# Substitutions in a minibinder designed against an Actinomyces recombinase domain

The starting design was an 89-residue helical minibinder that laid its first three helices against a resolvase/invertase-type recombinase catalytic domain-containing protein from Actinomyces. All structures and binding effects described here were predicted by computation, and none was measured.

Target sequence: MPRTTPTKPAIEDGVIIYTHGQHPAEITQQNAALRRYCQAAGLEVVTEFHDLGQRTNGLDMALRAAEDSCVRYLLTTTWPPTALDAEDALSVSEILDHYHTRLVTVDSQPPQEQPDGSTDDGRRQS

Starting design: MSEEELMELANLMYDYSQENLLKLLRKYGKRYIVKSSASSLHRRILEEMVELIEEVKGLSREERMRIAREFMERKFREFEREMEERIRQ

The two are predicted to dock like this:
């Protein structure tokens, strides 16, 4: 009779970050955005994995890390990456569920231009 | 450097990084996870990777790959050393 699971390890607030894109700069930008989200939400980044182009090596490593470390969340910007079709993406989601790791996408809504008053850029263009 | 060469170079460094992060996670276990500063150290390495790619663009493929491998080896030695020091605190 588990009234609640025993005090969960610190990794329960821990996340694995997974980023994917077509250029290293995109990977860095996604990583920064996900880290800002974790900081605001009080989540601790345990480790990170990346895929560039059509590779899935980073995702494979993320699945292995989720199995090994029992983190609660796999955090990404968009899902699925372009390298996975819908069938493979479902398989990954089922694997993560088996590890009790929840896949979470961070709202990647384009900046609302609210950060600085939106139109203070009296620049006309450029 | 072509886009394919850029991806190859970046993937060499990403592969190295990811293999070593998993090894460190397994080696230190809970102590690694509790020391959240390890993730900020890794973020710094990612930023330096982007800078390195720009610095080596004009070199031959063989030179770029060698420099990238040496860079990653050095950064991860430094990373593990810093992490061990923080764990000892």
């Amino acid at each position: 009779m588990p009234r609640t699971t025993p005090t969960k390890p610190a990794i329960e607030d821990g996340v694995i970050i997974y980023t994917h894109g077509q250029h290293p700069a995109e990977i860095t930008q996604q990583n920064a955005a996900l880290r800002r989200y974790c900081q605001a939400a009080g989540l601790e980044v345990v480790t990170e994995f990346h895929d560039l182009g059509q590779r899935t090596n980073g995702l494979d490593m993320a699945l292995r890390a989720a199995e090994d470390s029992c983190v609660r969340y796999l955090l990404t910007t968009t899902w699925p990456p372009t390298a996975l079709d819908a069938e493979d993406a479902l398989s990954v989601s089922e694997i993560l569920d088996h590890y009790h790791t929840r896949l979470v996408t961070v709202d990647s809504q384009p900046p609302q231009e609210q950060p600085d008053g939106s139109t203070d850029d009296g620049r006309r263009q450029s | 450097m072509s886009e394919e060469e850029l991806m190859e170079l970046a993937n060499l460094m990403y592969d190295y990084s990811q293999e070593n992060l998993l090894k460190l996670l397994r080696k230190y276990g809970k102590r690694y996870i509790v020391k959240s500063s390890a993730s900020s150290l890794h973020r710094r390495i990612l930023e330096e990777m982007v800078e390195l790619i720009e610095e080596v663009k004009g070199l031959s493929r063989e030179e770029r790959m060698r420099i990238a491998r040496e860079f990653m080896e050095r950064k991860f030695r430094e990373f593990e050393r810093e992490m061990e020091e923080r764990i000892r605190q």

Helix 1 of the binder made most of the contacts, running from target Pro24 and Leu52 across the strand bearing Phe49 and His50 to the helix bearing Met61. Binder Asp15 and Arg26 formed salt bridges with target Arg55 and Asp68, respectively. Helix 2 lay along target Glu44 to Val46, and helix 3 reached target Glu48, His50 and Pro24. Each mutant was made from and compared with the baseline, the best design up to that point. Substitutions always refer to binder residues.

## 1. Met7Leu, Gln18Leu and Tyr32His

Met7 rested on target Leu52, while Gln18 and Tyr32 hydrogen-bonded to the target backbone at His50 and Val46, respectively. The substitutions were expected to weaken binding. No reliable pose emerged. Leucine cannot make glutamine's side-chain hydrogen bond, a possible cause, although no substitution was isolated.

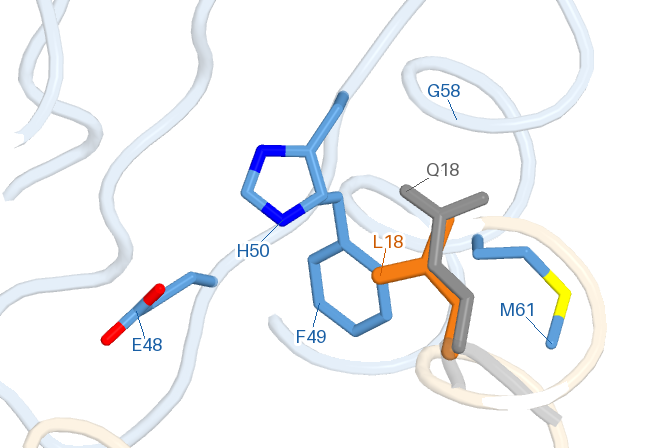
Gln18Leu overlaid on the baseline pose near Phe49, His50 and Met61, with the old side chain gray, the new one orange and target residues blue. Each close-up shows one of several predicted models, with close polar atoms joined by dashes; only those that persist from model to model count as bonds in the text.

## 2. Leu25Ala, Arg26Asn and Arg43Gly

Leu25 grazed target Val46, Ala65 and Ser69, Arg26 paired with target Asp68, and Arg43 lay against target Arg35. With these substitutions, the binder was predicted to bind far worse. The mutant could not be placed confidently. Losing the salt bridge and putting a flexible glycine into a helix may both have contributed.

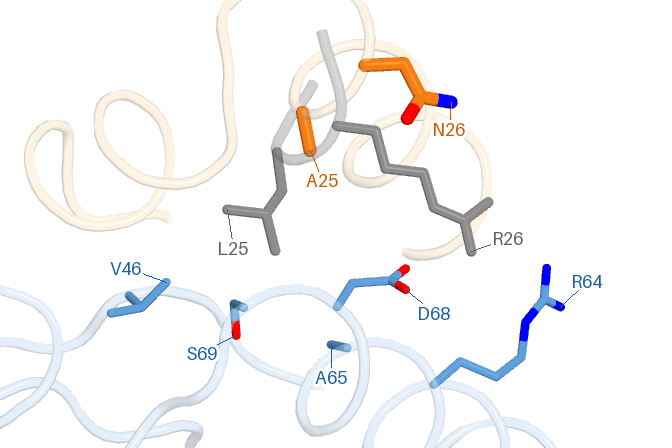
Leu25Ala and Arg26Asn overlaid on the baseline pose near target Ala65, Asp68 and Ser69.

## 3. Tyr14Met, Val34His and Val50Met

Tyr14 sat against target Ile27, His50 and Leu52, whereas Val34 and Val50 only brushed the target. The computed consequence for complex formation was a large loss. The pose became uncertain, perhaps because flexible methionine replaced a well-seated ring, though the other substitutions could also have been responsible.

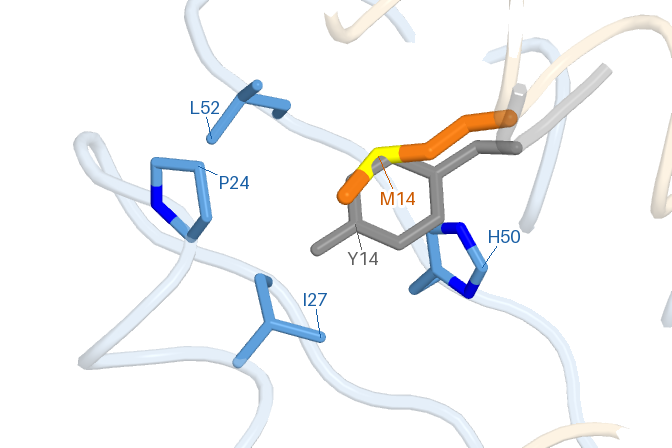
Tyr14Met beside target Pro24, Ile27, His50 and Leu52.

## 4. Ser39Arg

Ser39 hydrogen-bonded to target Arg35 and touched target Val45. The substitution was expected to weaken binding greatly. No dependable pose was found. Arginine probably needed more room than the site offered, and it would have brought positive charge near target Arg35.

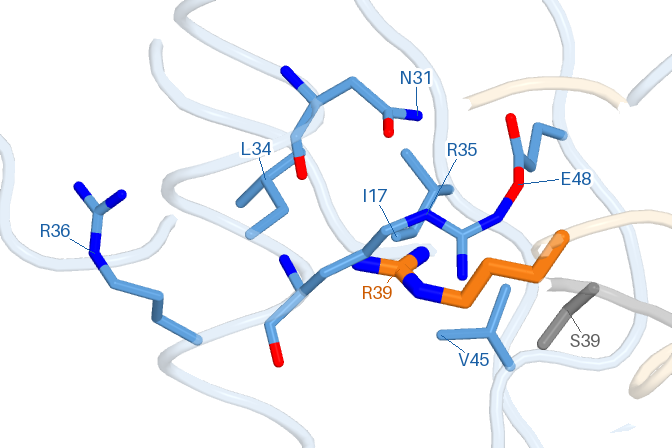
Ser39Arg overlaid on the baseline pose near target Arg35, Val45 and Glu48.

## 5. His42Arg, Arg43Gln and Val50Phe

In helix 3, His42 hydrogen-bonded to target Glu48, Arg43 adjoined target Arg35, and Val50 skimmed target Thr28. This mutant was predicted to bind much less well. Its placement was unresolved. Although the new residues removed a like-charge pairing and offered Glu48 a positive partner, added bulk may have outweighed either benefit.

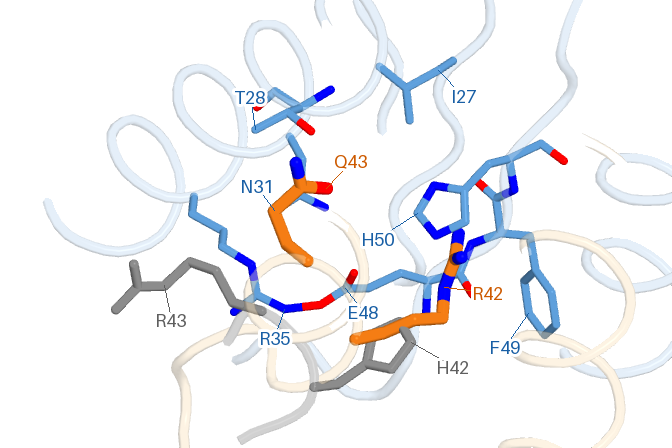
His42Arg and Arg43Gln overlaid on the baseline pose near target Arg35 and Glu48.

## 6. Leu6Phe, Asp15Lys and Arg43Tyr

Leu6 touched target Pro24, Asp15 paired with target Arg55, and Arg43 faced target Arg35. The modelled effect on complex formation was a severe loss. No credible pose remained. Charge reversal at position 15 was a plausible cause, since it would turn attraction to Arg55 into repulsion, but it was not tested alone.

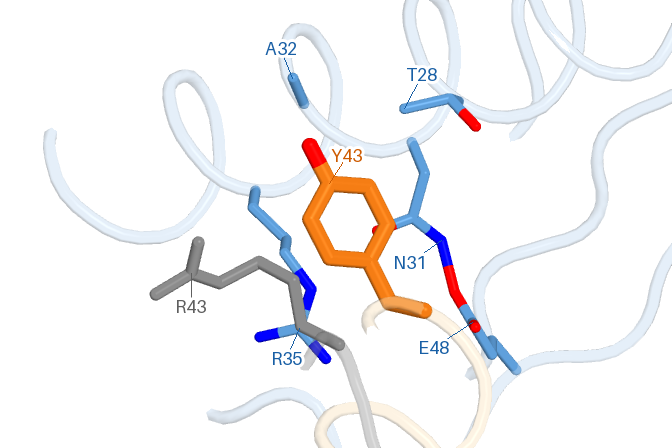
Arg43Tyr near target Asn31, Ala32 and Arg35.

## 7. Ser39Tyr

The small Ser39 side chain lay between target Arg35 and Val45. Tyrosine here was expected to weaken binding sharply. The complex again lacked a trustworthy pose. Since a neutral ring fared as poorly as arginine, size seemed a likelier explanation than charge.

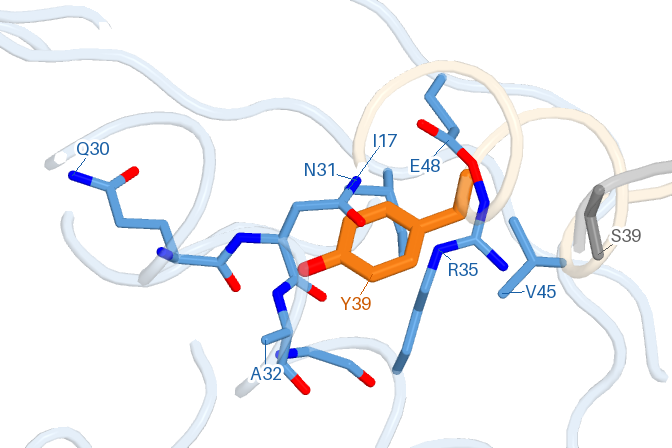
Ser39Tyr overlaid on the baseline pose near target Leu34, Arg35 and Val45.

## 8. Gln18Asn, Leu21Thr and Val50Leu

Gln18 contacted target Phe49, Met61 and the His50 backbone. Leu21 only grazed target Thr47 and Glu48, as Val50 did target Thr28. With these substitutions, the binder was predicted to bind far better, and all three entered the baseline.

Asn18 kept the backbone hydrogen bond, added one to target Asn57 and touched target Gly58. Thr21 settled against target Thr47 and Phe49, and Leu50 against target Pro24, Ala25 and Thr28. Binder Tyr14 also reached target Pro24, and binder Leu46 reached target Thr28 and Asn31. Shorter side chains on helix 1 may have allowed closer seating while leucine filled a gap beneath helix 3, but their individual contributions were not separated.

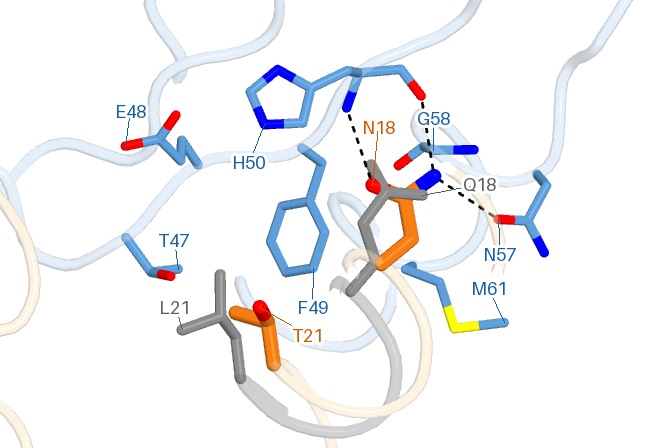
Gln18Asn and Leu21Thr beside target Thr47, Phe49, His50 and Asn57.

## 9. Leu22Arg

Leu22 lay on target Met61, Arg64 and Ala65. The computed consequence for complex formation was essentially nil, and leucine was retained. Arg22 kept those contacts, reached target Phe49 and formed a salt bridge with target Asp68. Repulsion from target Arg64 and lost helix 3 packing probably offset these additions.

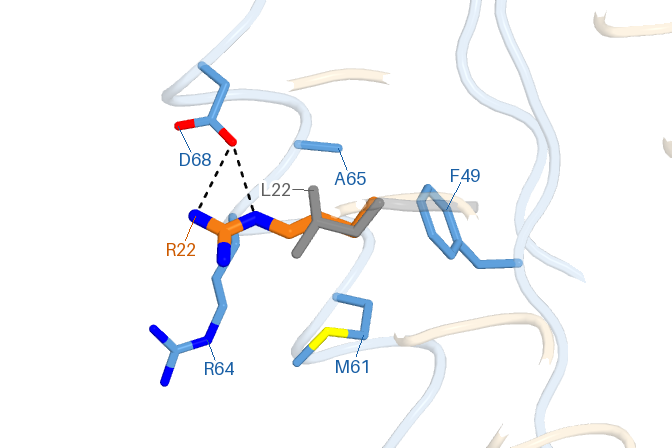
Leu22Arg among target Met61, Arg64 and Asp68.

## 10. Met7Asp, Asn18Gln and Leu25Ala

Met7 touched target Leu52, Asn18 bonded to target His50 and Asn57, and Leu25 rested on target Ala65. The substitutions were expected to weaken binding substantially. No pose could be assigned with confidence. A charge against hydrophobic Leu52, the longer amide at position 18 and reduced packing at position 25 were all possible causes.

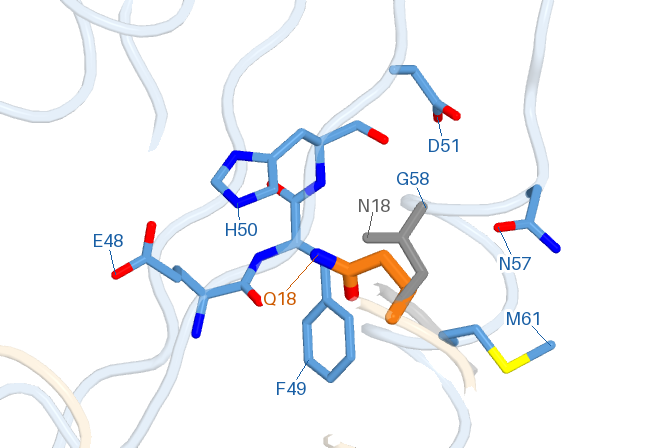
Asn18Gln overlaid on the baseline pose near target His50, Asn57 and Met61.

## 11. Asn18Phe

Asn18 fitted against target Phe49, Gly58 and Met61 while hydrogen-bonding to target His50 and Asn57. With phenylalanine there, the binder was predicted to bind far worse. Its pose was no longer well defined. The ring could supply neither hydrogen bond and was probably too large for the site.

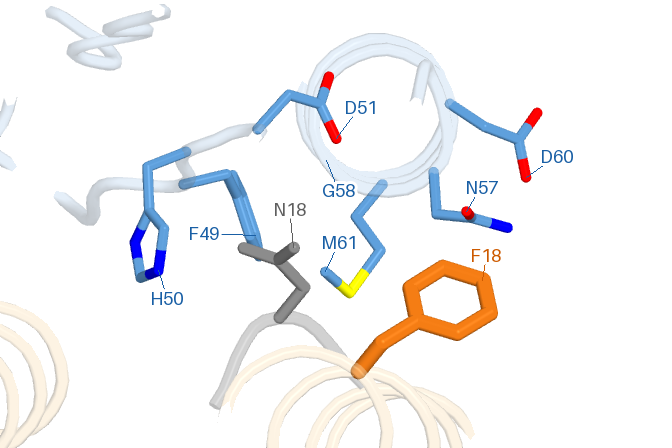
Asn18Phe among target Phe49, His50, Asn57 and Met61.

## 12. Tyr14Phe

Tyr14 was surrounded by target Pro24, Ile27, His50 and Leu52. Removing its hydroxyl made no appreciable difference to modelled complex formation, and the baseline kept tyrosine. Phe14 preserved the same contacts, suggesting that the ring did the work.

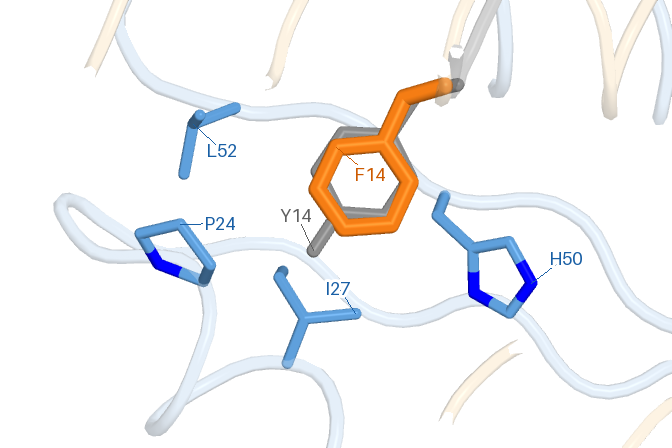
Tyr14Phe beside target Pro24, Ile27, His50 and Leu52.

## 13. Lys35Ile

Lys35, in helix 2, had no persistent contact with the target. The substitution was expected to strengthen binding and was carried forward. Ile35 made no steady contact either. Binder Leu25 shifted from target Ala65 to Val46, and binder Ser39 lost a backbone hydrogen bond to target Arg35. These changes did not explain the gain, which may have been indirect.

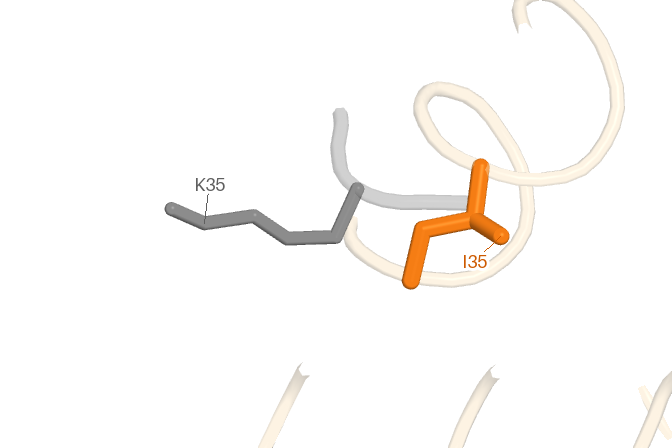
Lys35Ile, with the earlier binder overlaid on the new pose and no target residue close enough to draw.

## 14. Tyr14His, Glu19Arg and Leu22Phe

Tyr14 occupied its patch beside target Leu52, Glu19 hydrogen-bonded to target Asn57, and Leu22 covered target Met61, Arg64 and Ala65. The mutant was predicted to bind much more weakly. Phe22 reached target Phe49, but His14 lost Leu52, and neither Arg19 nor binder Asn18 bonded to Asn57. A new bond from binder Asp15 to Asn57 apparently did not compensate.

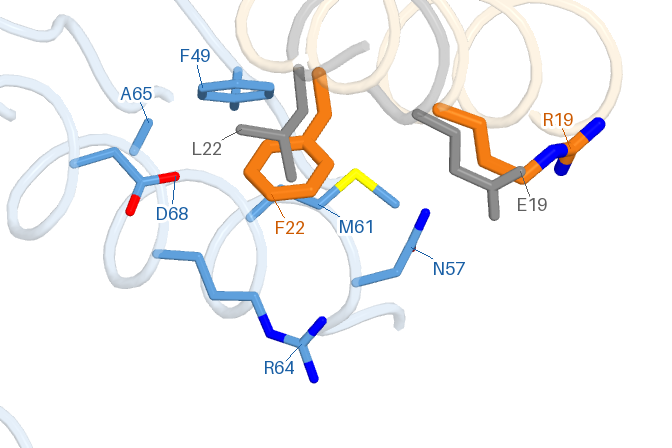
Leu22Phe and Glu19Arg near target Phe49, Asn57 and Met61.

## 15. Ile33Thr, Ser37Gly and Leu50Val

Ile33 lay on target Glu44 and Val46, Ser37 had no lasting target contact, and Leu50 covered target Pro24, Ala25 and Thr28. The computed consequence for complex formation was a loss. Thr33 kept only Val46, Val50 barely reached the target, and Gly37 stayed clear of it. Thinner hydrophobic packing was a likely cause.

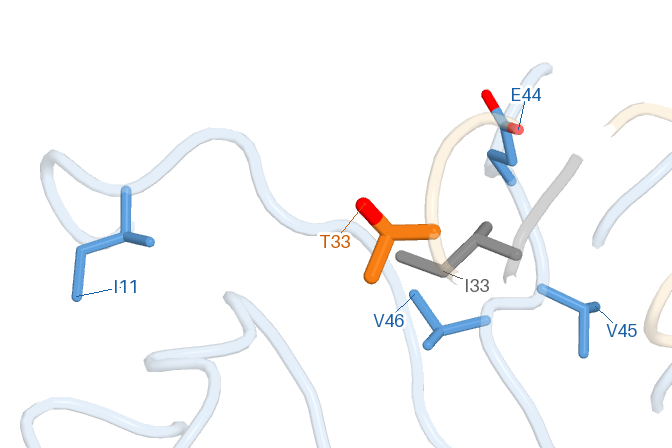
Ile33Thr beside target Glu44, Val45 and Val46.

## 16. Asp15Glu, Leu22Trp and Leu25Gln

Asp15 contacted target Arg55 and Asn57, Leu22 the target helix around Met61, and Leu25 target Val46. The substitutions were expected to weaken binding markedly. Glu15 kept the salt bridge and Trp22 reached target Asp68, but Gln25 made only glancing contacts. Binder Asn18, Glu19 and Thr21 each lost an interaction, suggesting that helix 1 sat less snugly.

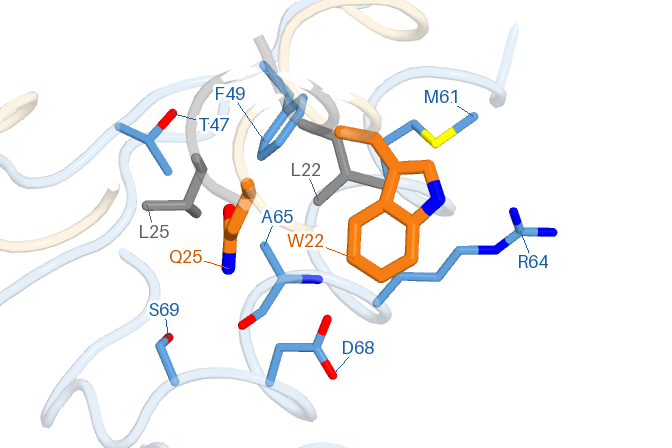
Leu22Trp and Leu25Gln near target Met61, Ala65, Asp68 and Ser69.

## 17. Tyr14Trp

Tyr14 filled the space by target Pro24, Ile27, His50 and Leu52. With tryptophan, the binder was predicted to bind far worse. Trp14 touched the same residues, but binder Leu25, Ile33 and Leu50 lost their contacts with target Val46, Glu44 and Thr28, respectively. The larger ring may have shifted the binder as a whole.

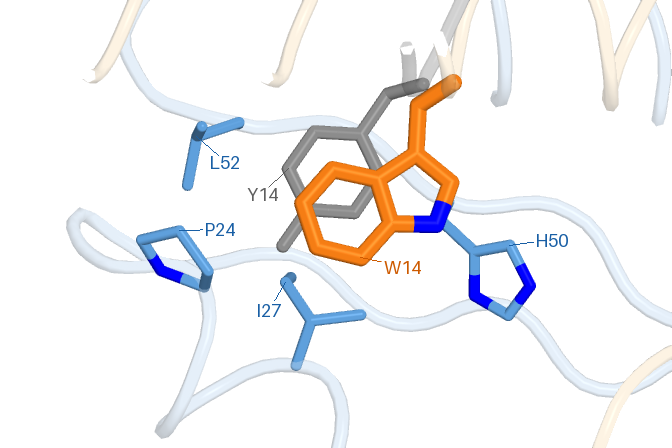
Tyr14Trp beside target Pro24, Ile27, His50 and Leu52.

## 18. Asn18Ala, Leu25Phe and Ile33Ala

Asn18 bonded to target His50 and Asn57, while Leu25 and Ile33 shared target Val46. The modelled effect on complex formation was a large loss. Ala18 still touched target Phe49 and Met61 but made neither hydrogen bond, and Ala33 scarcely reached the target. These losses probably outweighed Phe25's added contact with target Ser69.

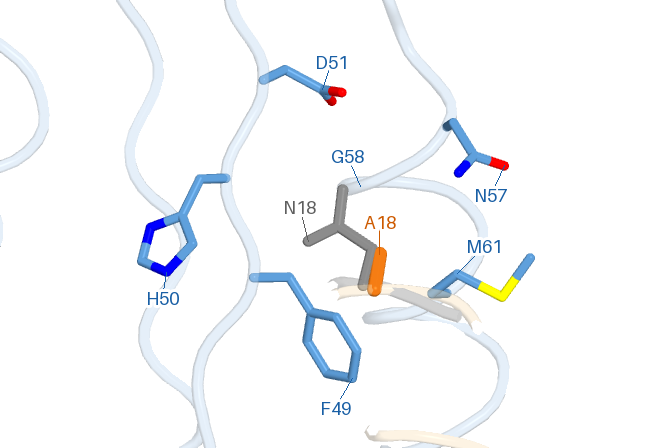
Asn18Ala among target Phe49, His50, Asn57 and Met61.

## 19. Leu6Ala, Leu25Gln and Ile33Glu

Leu6 rested on target Pro24, Leu25 on target Val46, and Ile33 on target Glu44 and Val46. The substitutions were expected to weaken binding severely. Gln25 hydrogen-bonded to target Ser69, but Ala6 and Glu33 made no steady contact. Lost hydrophobic packing, perhaps with repulsion between Glu33 and target Glu44, was the likely reason.

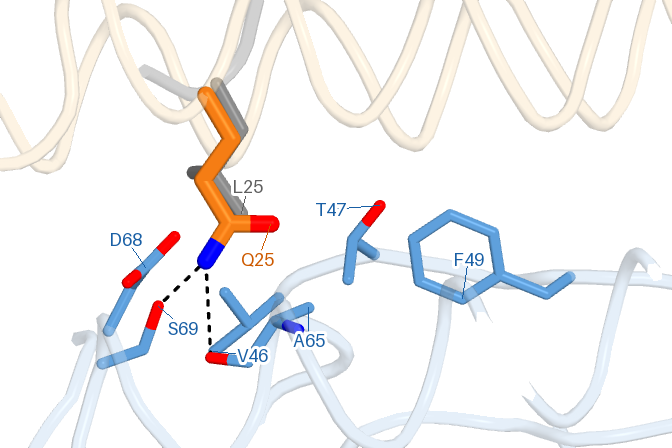
Leu25Gln near target Val46, Ala65 and Ser69.

## The best design and the target's preferences

The best design was mutant 13, which carried Gln18Asn, Leu21Thr, Lys35Ile and Val50Leu. It had a confidently modelled interface and was predicted to bind far better than the starting design.

Final design: MSEEELMELANLMYDYSNENTLKLLRKYGKRYIVISSASSLHRRILEEMLELIEEVKGLSREERMRIAREFMERKFREFEREMEERIRQ

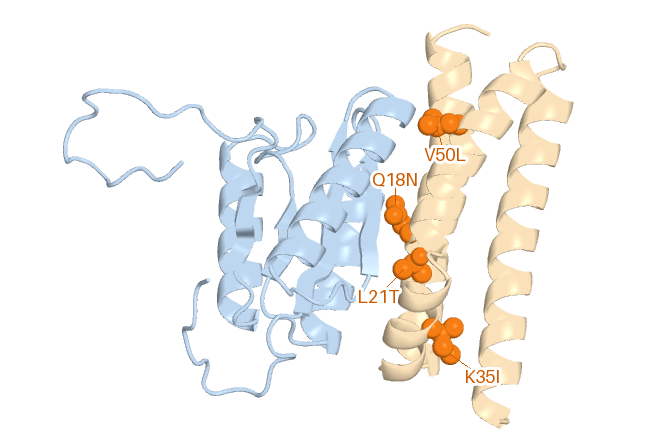
The final complex, with the target pale blue, the binder pale orange and side chains that differ from the start shown as orange spheres.

The predictions favored an interface centered on helix 1. Binder position 14 suited tyrosine or phenylalanine against target Pro24, Ile27, His50 and Leu52. Position 18 suited a short amide able to bond to target Asn57 and the His50 backbone, with a compact threonine nearby at position 21. Position 22 accepted leucine or arginine.

Evidence from combined substitutions, which was less direct, favored hydrophobic residues at binder positions 6, 7, 25, 33 and 50, particularly leucine at 50 over target Pro24, Ala25 and Thr28. It also supported keeping binder Asp15, Glu19 and Arg26 opposite target Arg55, Asn57 and Asp68, respectively. Isoleucine was preferred to lysine at position 35 for reasons that remained unclear.

The predictions argued most directly against excess bulk: tryptophan at 14, phenylalanine at 18, and arginine or tyrosine at 39. They also disfavored combinations that stripped hydrophobic packing or polar pairings, even when new contacts appeared elsewhere.